# Eighteen words on a nanobody interface

Target, a DUF4183 domain-containing protein from Bacillaceae (possibly one domain of it): MPAELIKLVLSASNTVSGDVNVSTVTDVAPIASRYAANVTALMILGGNTTIPATSFRDDNGNSLAAGGLPVPNTETVVNVYVNGVLQQGGLSTLSANNLLIRASILLGAPVVLEYLNFSNVTSASTATNTLAVDTVIDT

Starting binder, a nanobody: QVQLQESGGGLVEAGGSLRLSCLGSGLISSINIMGWFRQAPGKEREFVASIFTDDGFTNYADSVKGRFTISRDNAKNTVYLQMSSLKPEDTAVYYCAGDSREDPTVWGQGTQVTVSS

Predicted structure:
């Protein structure tokens, strides 16, 4: 008969008690950028208005370069204002090169793009606990 | 100051072709959209075609789509409107227009296009 390993058999039972308390501080400070253009006759066709990036000026009064409209990501909210009135999100299509608005807009009306970027949101959590483990070993 | 001058208008038979030219002078680098409008007697001025100077994006009115082509020669500061399959309804004064970042829209003086039946 071949020899077999003799094992020491122990079992442990653990009981966990107490609480975990978590305190979270969230800091929300979105960065706003605004771009403005006036609608001209060359922008209006067939019930649509297309404004190239180069027709917009930034908050410093500088004209944008071609392709200069920021492309929004999942942390960006883009609001489109026509003549001071916020428009529904489905009215327009935005790219780096232009803003397409599916409506004819009065000549000379200002159009403002507002980008709110939430990439700077921070969150800090502090956890404290009164956890205890009570171990019982059975022989 | 930007100035626009049209040329190439004239009399042409229905089904014919004509090419309009729009020469820009002055501070032309400030122009970011160029295009064409037309006005027939007793009617409102209407959009025909436009081109964005930066990426070449073009727009056409439905009434001319497939028959007219807008193009630009950056080296000559000139925008062209190639008109094909002309109809009597295309008879109008054709105006070149340009937008600058400093609005307002700059207009040329117009060129007459007459399409005979």
């Amino acid at each position: 008969m071949p020899a077999e390993l003799i094992k020491l058999v122990l079992s442990a039972s653990n009981t966990v008690s107490g609480d975990v308390n978590v305190s979270t501080v969230t800091d929300v400070a979105p960065i706003a950028s605004r771009y403005a253009a006036n609608v001209t006759a060359l922008m209006i066709l067939g019930g649509n208005t297309t404004i190239p990036a180069t027709s917009f000026r930034d908050d410093n009064g500088n004209s944008l370069a071609a392709g200069g409209l920021p492309v929004p990501n999942t942390e960006t909210v883009v609001n489109v204002y026509v003549n001071g009135v916020l428009q529904q999100g489905g009215l327009s299509t935005l790219s780096a090169n232009n803003l397409l608005i599916r409506a004819s807009i009065l000549l000379g009306a200002p159009v403002v793009l507002e980008y709110l970027n939430f990439s700077n949101v921070t969150s800090a959590s502090t956890a404290t606990n009164t956890l205890a483990v009570d171990t019982v070993i059975d022989t | 100051q930007v100035q626009l001058q049209e040329s190439g208008g004239g009399l042409v038979e229905a089904g014919g072709s004509l090419r309009l030219s729009c020469l820009g002078s002055g501070l032309i680098s400030s122009i970011n959209i160029m295009g064409w409008f037309r006005q027939a007697p007793g009617k409102e001025r209407e959009f025909v075609a436009s081109i964005f100077t930066d990426d070449g994006f073009t727009n056409y009115a439905d009434s001319v789509k497939g028959r007219f082509t807008i193009s630009r020669d950056n080296a000559k500061n000139t925008v062209y409107l190639q008109m094909s399959s002309l109809k009597p309804e295309d008879t109008a004064v054709y105006y070149c227009a340009g937008d600058s970042r400093e609005d307002p829209t700059v207009w040329g003086q117009g060129t007459q296009v007459t399409v005979s039946s």

The target site centers on two short helices, Ala41 to Met43 and Ala53 to Ser55, with neighboring strands and loops. At the start, binder Ile33, Phe37, Phe47, Phe52, Asn59 and Ala97 covered a greasy patch including target Leu42, Leu45 and Pro52. Binder Asn32 and Asp99 supplied hydrogen bonds, and Glu102 a salt bridge.

All structures and effects on binding here were inferred by computation, not measured. Numbering runs sequentially along each chain rather than following an antibody scheme. Every change was made in the binder, starting from the best design so far.

## 1. Ile33Val, Phe57Tyr, Asp99Tyr, Thr105Leu

Ile33 in CDR1 packed against target Leu42, Met43 and Pro52. Asp99 in CDR3 hydrogen-bonded to target Thr40 and touched Leu42, while Phe57 and Thr105 only grazed the site.

This candidate was predicted to bind far less strongly than the starting design. No reliable pose emerged, but shortening a hydrophobic contact and replacing a small hydrogen bond acceptor with a ring are both plausible causes.

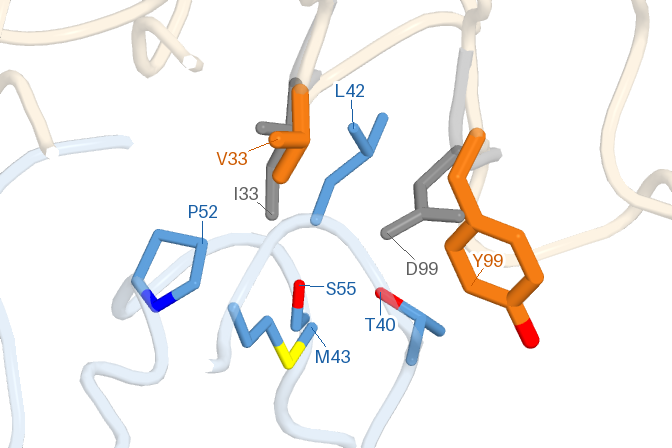
Ile33Val and Asp99Tyr near target Thr40, Leu42, Met43 and Pro52, with old side chains gray, new ones orange and target residues blue. Only one of the repeated predictions is pictured each time, with dashes for its possible hydrogen bonds; the text goes by what most predictions agree on, which may be fewer bonds.

## 2. Phe52Asn, Asp55His, Asn59Trp, Arg101Leu

In CDR2, Phe52 lay against target Thr50 and Pro52, and Asn59 against target Leu45. Asp55 and Arg101 made only glancing contacts.

The predicted consequence was greatly weakened binding, with no trustworthy pose. Losing the ring that covered the target's proline may have mattered, though the four changes cannot be separated.

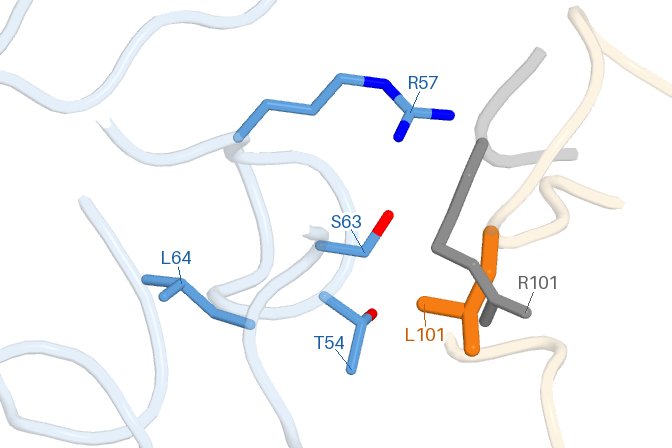
Arg101Leu beside target Thr54, Arg57, Ser63 and Leu64.

## 3. Asn32Thr, Glu102Leu

Asn32 in CDR1 hydrogen-bonded to target Thr54 and Ser55. Glu102 in CDR3 formed the salt bridge with target Arg57.

The pair was predicted to favor binding and was carried forward. Thr32 still packed against target Thr54 and bonded to Ser55, while Leu102 only brushed Arg57. The salt bridge was evidently dispensable, although the contacts do not explain the gain.

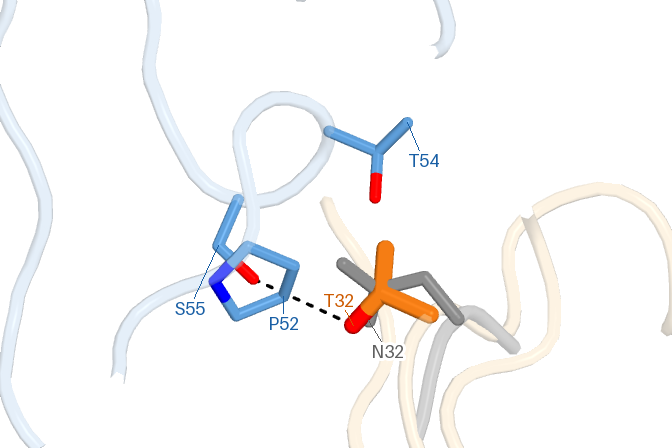
Asn32Thr beside target Pro52, Thr54 and Ser55.

## 4. Thr32Ser, Phe52Trp, Asp99Glu, Thr105Ile

Thr32 touched target Thr54 and Ser55, Phe52 covered target Thr50 and Pro52, and Asp99 bonded to target Thr40. Thr105 sat at the fringe.

Together these changes sharply reduced predicted affinity and left no dependable pose. Three were chemically conservative, which suggests that side chain size matters at one or more of those positions.

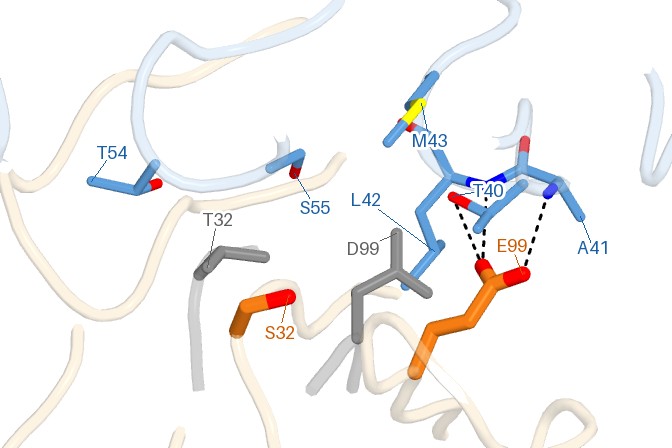
Asp99Glu and Thr32Ser with target Thr40, Leu42, Thr54 and Ser55.

## 5. Ile28Val, Leu102Arg, Asp103Asn, Pro104Glu

Leu102 skimmed target Arg57. Ile28 in CDR1, like Asp103 and Pro104 in CDR3, had no consistent contact.

Relative to the best design so far, the modelled interaction became stronger, and all four changes were kept. Asn103 packed against target Ala37 and Asn38 and hydrogen-bonded to Arg57 and the backbones of Asn38 and Ser55. The other three gained no contacts. An amide both donates and accepts hydrogen bonds, making Asn103 the likeliest contributor, though it was not tested alone.

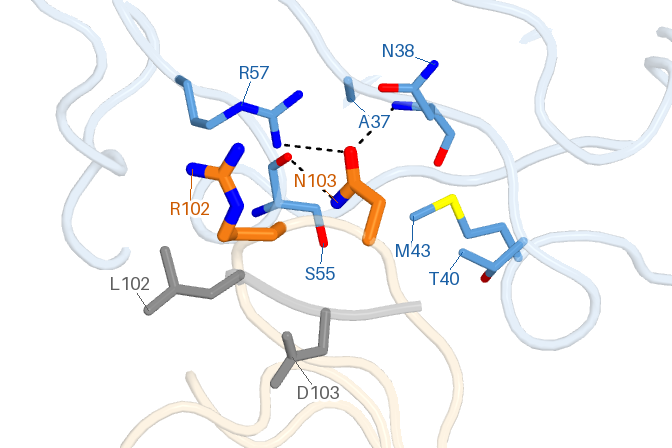
Asp103Asn and Leu102Arg near target Ala37, Asn38, Ser55 and Arg57, with the old binder laid onto the new pose.

## 6. Met34Glu, Asp54Glu, Thr58Leu, Arg102Ser

Asp54 in CDR2 rested on target Ala66. Met34 grazed target Leu42, Arg102 grazed target Arg57, and Thr58 had no regular partner.

The candidate seemed, in prediction, to bind about as strongly as the best design so far, and was not adopted. The longer Glu54 also reached target Thr54, while the others remained marginal. These peripheral positions appear tolerant.

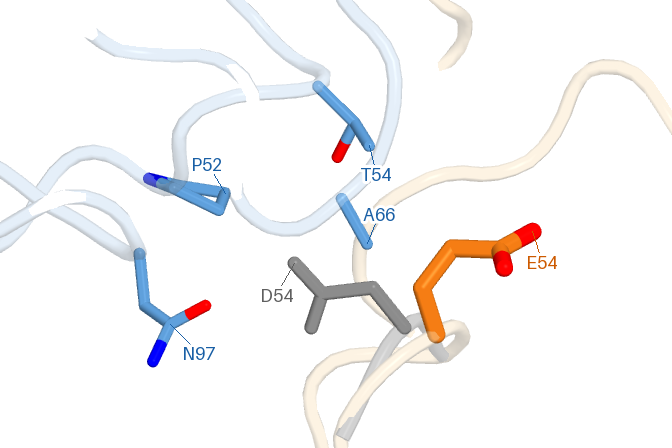
Asp54Glu with target Pro52, Thr54, Ala66 and Asn97.

## 7. Ile33Trp, Phe52Trp, Asn103Phe

Ile33 and Phe52 met the target's greasy patch around Pro52, and Asn103 held its network of hydrogen bonds.

The computed result was much weaker binding, without a credible pose. A phenylalanine side chain cannot replace those bonds, and two tryptophans may have overcrowded the patch.

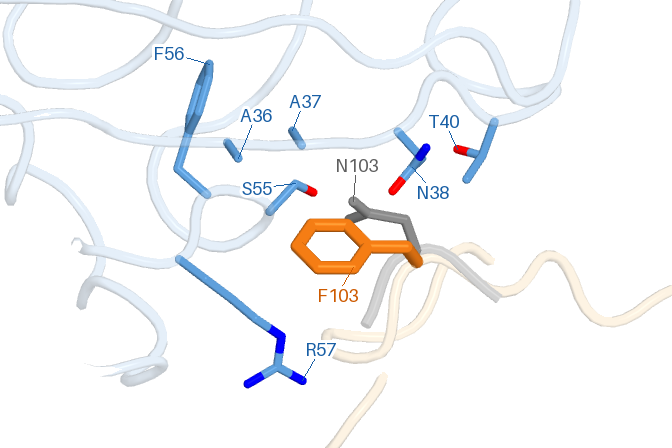
Asn103Phe among target Ala37, Asn38, Ser55 and Arg57.

## 8. Ile33Thr, Arg102Tyr

Ile33 touched target Leu42, Met43 and Pro52, whereas Arg102 scarcely reached target Arg57.

These changes were strongly unfavorable for predicted binding. Thr33 kept only target Leu42, and Tyr102 had no lasting contact. New contacts from binder Phe47, Asp99 and Thr105 to target Ala41 or Leu42 did not compensate. The smaller, more polar threonine probably covered the patch too poorly.

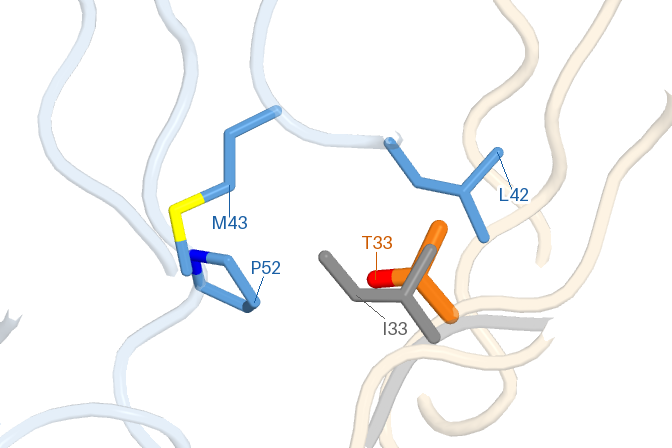
Ile33Thr with target Leu42, Met43 and Pro52.

## 9. Gly35Asn, Ser50Glu, Arg101Lys

Gly35 in CDR1 and Ser50 in CDR2 lay just beside target Leu42. Arg101 by now packed against target Ser63 and bonded to the backbone of Leu64.

Modelled affinity fell steeply, and no convincing pose was found. Larger polar groups may fit badly beside the target's leucine, and lysine may not reproduce arginine's backbone bond.

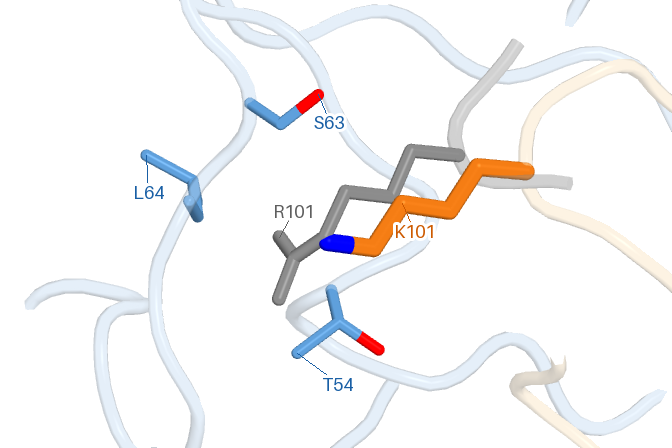
Arg101Lys with target Thr54, Ser63 and Leu64.

## 10. Thr32Pro, Phe52Leu, Asp55Glu, Arg101Ala

Thr32 bonded to target Ser55 and Arg101 to the target's Leu64 backbone. Phe52 spanned target Thr50 and Pro52, and Asp55 brushed target Asn97.

The predicted interaction was weaker than in the best design so far. Both hydrogen bonds disappeared, and Leu52 reached only target Pro52. Glu55 took over the target Ala66 contact from binder Asp54 and bonded to the target's Gly67 backbone, apparently too little to offset the losses.

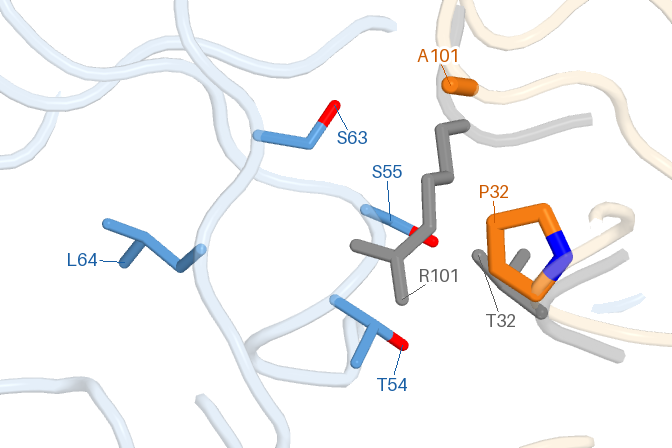
Arg101Ala and Thr32Pro with target Thr54, Ser55, Ser63 and Leu64.

## 11. Thr53Phe, Ser100Ile

Neither Thr53 in CDR2 nor Ser100 in CDR3 consistently touched the target.

This candidate was expected to bind about as well as the best design so far, which stayed in place. Neither new side chain found a partner, and binder Ile33 lost target Met43 at no evident cost. Hydrophobic bulk presumably offers little where it cannot reach the target.

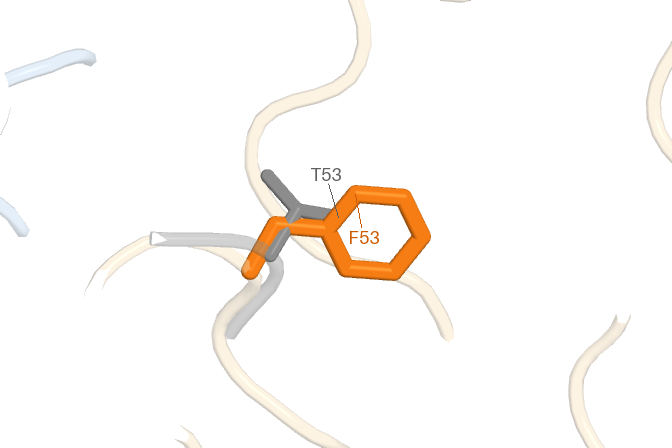
Thr53Phe, with no target residue close enough to be drawn.

## 12. Phe52Ala, Arg101Val

Phe52 covered target Thr50 and Pro52, while Arg101 engaged target Ser63 and Leu64.

The predicted effect was weakened binding. Ala52 made no stable contact, and Val101 kept target Ser63 but could not bond to Leu64. Either the missing ring or the missing hydrogen bond could account for the drop.

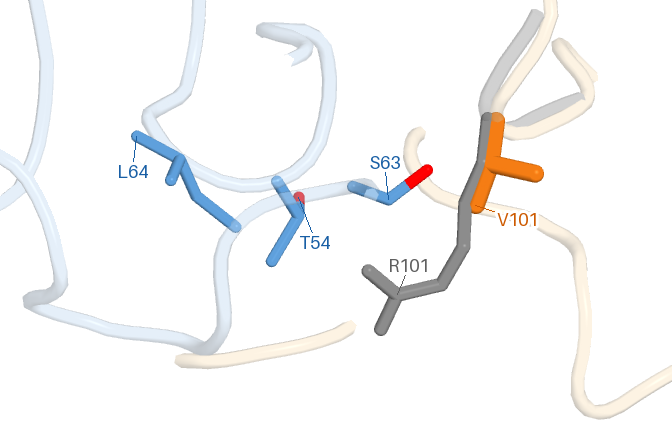
Arg101Val with target Thr54, Ser63 and Leu64.

## 13. Thr58Leu, Asn59Trp, Ser100Thr

Asn59 in CDR2 rested against target Leu45. Thr58 and Ser100 had no persistent contacts.

The changes were computed to be favorable for binding and were carried forward. Trp59 covered target Leu45 and Gly46, and binder Phe52 now reached Leu45 too, although Ile33 let go of target Met43. Leu58 and Thr100 stayed out of contact, so the broad ring over an exposed leucine is the likeliest explanation. Trp59 had also appeared in candidate 2, where the accompanying changes may have masked its value.

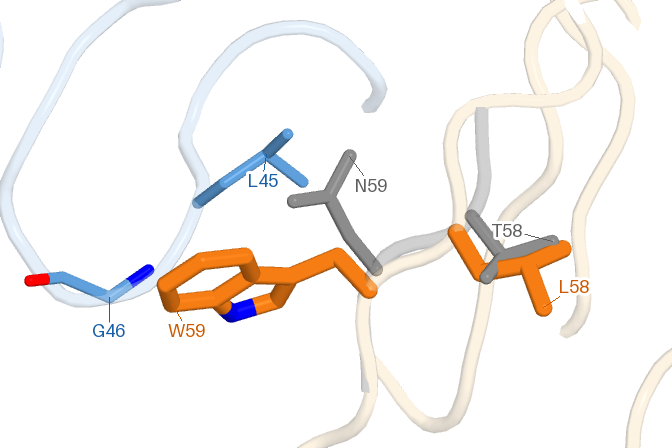
Asn59Trp and Thr58Leu near target Leu45 and Gly46.

## 14. Arg101Thr, Arg102Tyr

Arg101 touched target Thr54 and Ser63 and bonded to the Leu64 backbone. Arg102 made slight contact with target Arg57.

The pair was neutral for predicted affinity and was not kept. Thr101 retained target Ser63 and hydrogen-bonded to Arg57, while Tyr102 packed against that arginine and binder Asn103 lost its bond to it. New contacts seem to have balanced lost ones. The tolerance of Tyr102 here also points toward Ile33Thr as the problem in candidate 8.

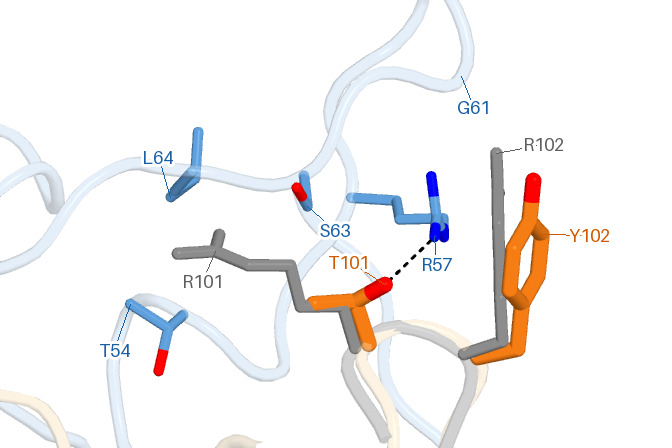
Arg101Thr and Arg102Tyr with target Thr54, Arg57, Ser63 and Leu64.

## 15. Ile33Thr, Asn103Asp

Ile33 packed against target Leu42 and Pro52. Asn103 bonded to target Arg57 and the backbones of Asn38 and Ser55.

Compared with the best design so far, the modelled interaction weakened. Thr33 lost target Pro52, and binder Phe52 lost target Leu45, despite added contacts around target Ala41 and Leu42. Asp103 bonded to target Asn38 and formed a salt bridge with Arg57, but gave up the backbone bonds. A carboxylate cannot donate hydrogen bonds as an amide does, though Thr33 alone might explain the decline.

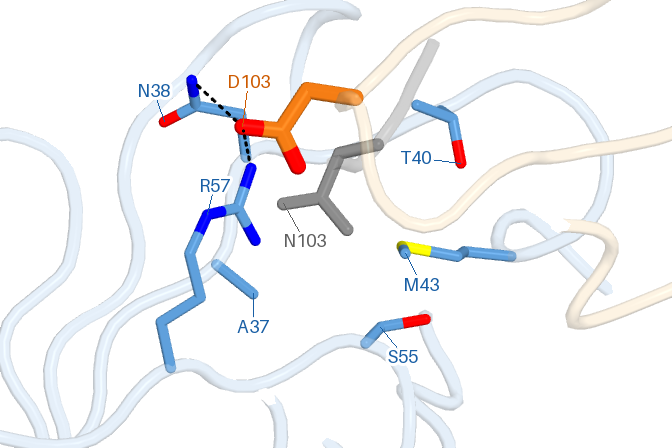
Asn103Asp with target Ala37, Asn38, Ser55 and Arg57.

## 16. Phe52Asp, Ala97Arg, Arg101Lys

Phe52 covered target Leu45, Thr50 and Pro52, and Ala97 in CDR3 sat against target Leu42. Arg101 held the target's Leu64 backbone.

The candidate was predicted to bind far more weakly and had no reliable pose. Two hydrophobic contacts had become charged groups, which are probably costly to bury against this patch.

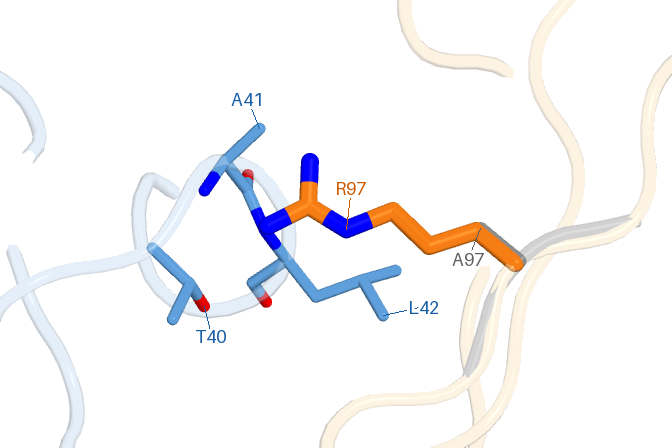
Ala97Arg near target Thr40, Ala41 and Leu42, with the variant laid onto the earlier design's pose.

## 17. Ile33Leu, Phe52Ile, Asp54Glu, Arg101Lys

Ile33 and Phe52 shared target Pro52, Asp54 touched target Ala66, and Arg101 bonded to the target's Leu64 backbone.

The modelled consequence was weaker binding. Leu33 preserved its contacts, and Glu54 added target Thr54 and a bond to the Ala66 backbone. However, Ile52 kept only target Pro52, and Lys101 only target Ser63. Binder Thr32 also lost its bond to target Ser55, and Trp59 its contact with target Gly46. Keeping hydrophobicity and charge was apparently insufficient without the right shapes.

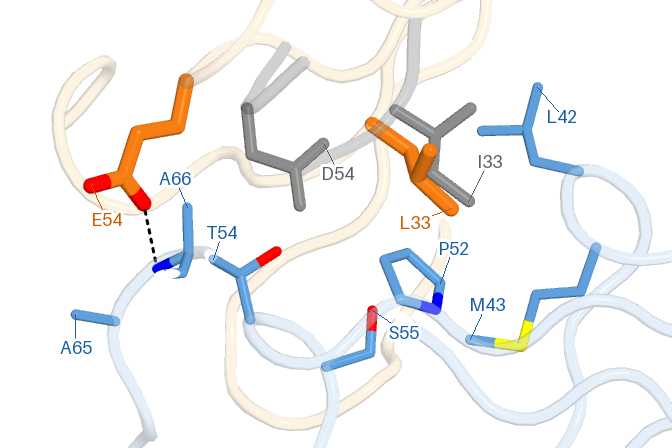
Asp54Glu and Ile33Leu with target Leu42, Pro52, Thr54 and Ala66.

## 18. Thr32Ser, Ile33Glu, Arg101Trp, Arg102Lys

Thr32 and Arg101 flanked target Thr54, Ile33 lay against target Leu42 and Pro52, and Arg102 skimmed target Arg57.

The set was highly unfavorable for predicted binding and yielded no dependable pose. A carboxylate facing the greasy patch is a likely cause, possibly compounded by the bulky Trp101.

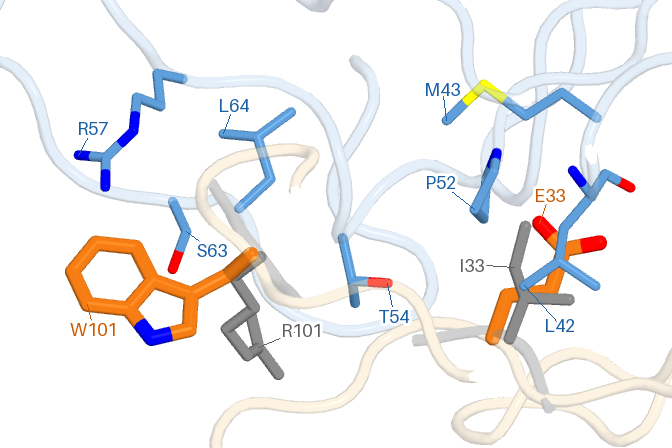
Arg101Trp and Ile33Glu with target Leu42, Pro52, Thr54, Ser63 and Leu64.

## What this target wants from a binder

The best design overall was candidate 13, which also carried the changes from candidates 3 and 5. It had a confidently modelled interface and was predicted to bind far better than the start.

Final binder: QVQLQESGGGLVEAGGSLRLSCLGSGLVSSITIMGWFRQAPGKEREFVASIFTDDGFLWYADSVKGRFTISRDNAKNTVYLQMSSLKPEDTAVYYCAGDTRRNETVWGQGTQVTVSS

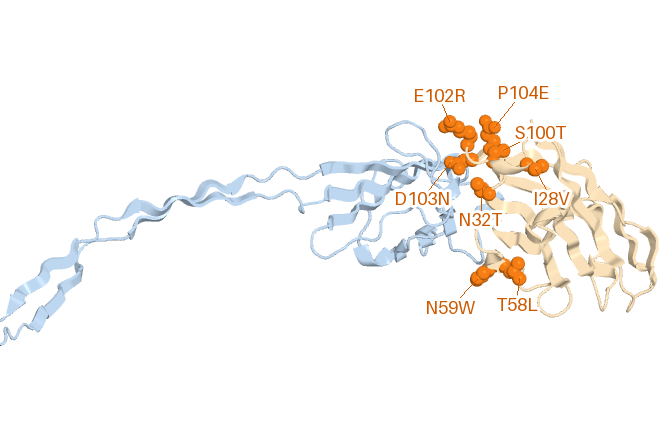
The final complex, with the target pale blue, the binder pale orange and side chains that differ from the start as orange spheres.

The predictions favor a well-fitted hydrophobic cover for target Leu42, Leu45 and Pro52: binder Ile33, Phe52 and Trp59, supported by a small Ala97 and the untested framework residues Phe37 and Phe47. Every candidate that replaced Ile33 or Phe52 fared worse, although each carried other changes too.

Around that core, they favor precise hydrogen bonds: binder Thr32 to target Ser55, Asp99 to target Thr40, and Asn103 to target Arg57 and the Asn38 and Ser55 backbones. Binder Arg101 suits the target's Leu64 backbone, though threonine paired with Tyr102 did about as well. Binder positions 53, 54, 58, 100 and 102 appear more forgiving.

The predictions argue against placing charged or polar groups on the greasy patch, shrinking or enlarging binder residues 33 and 52, and trading backbone hydrogen bonds for a salt bridge to target Arg57.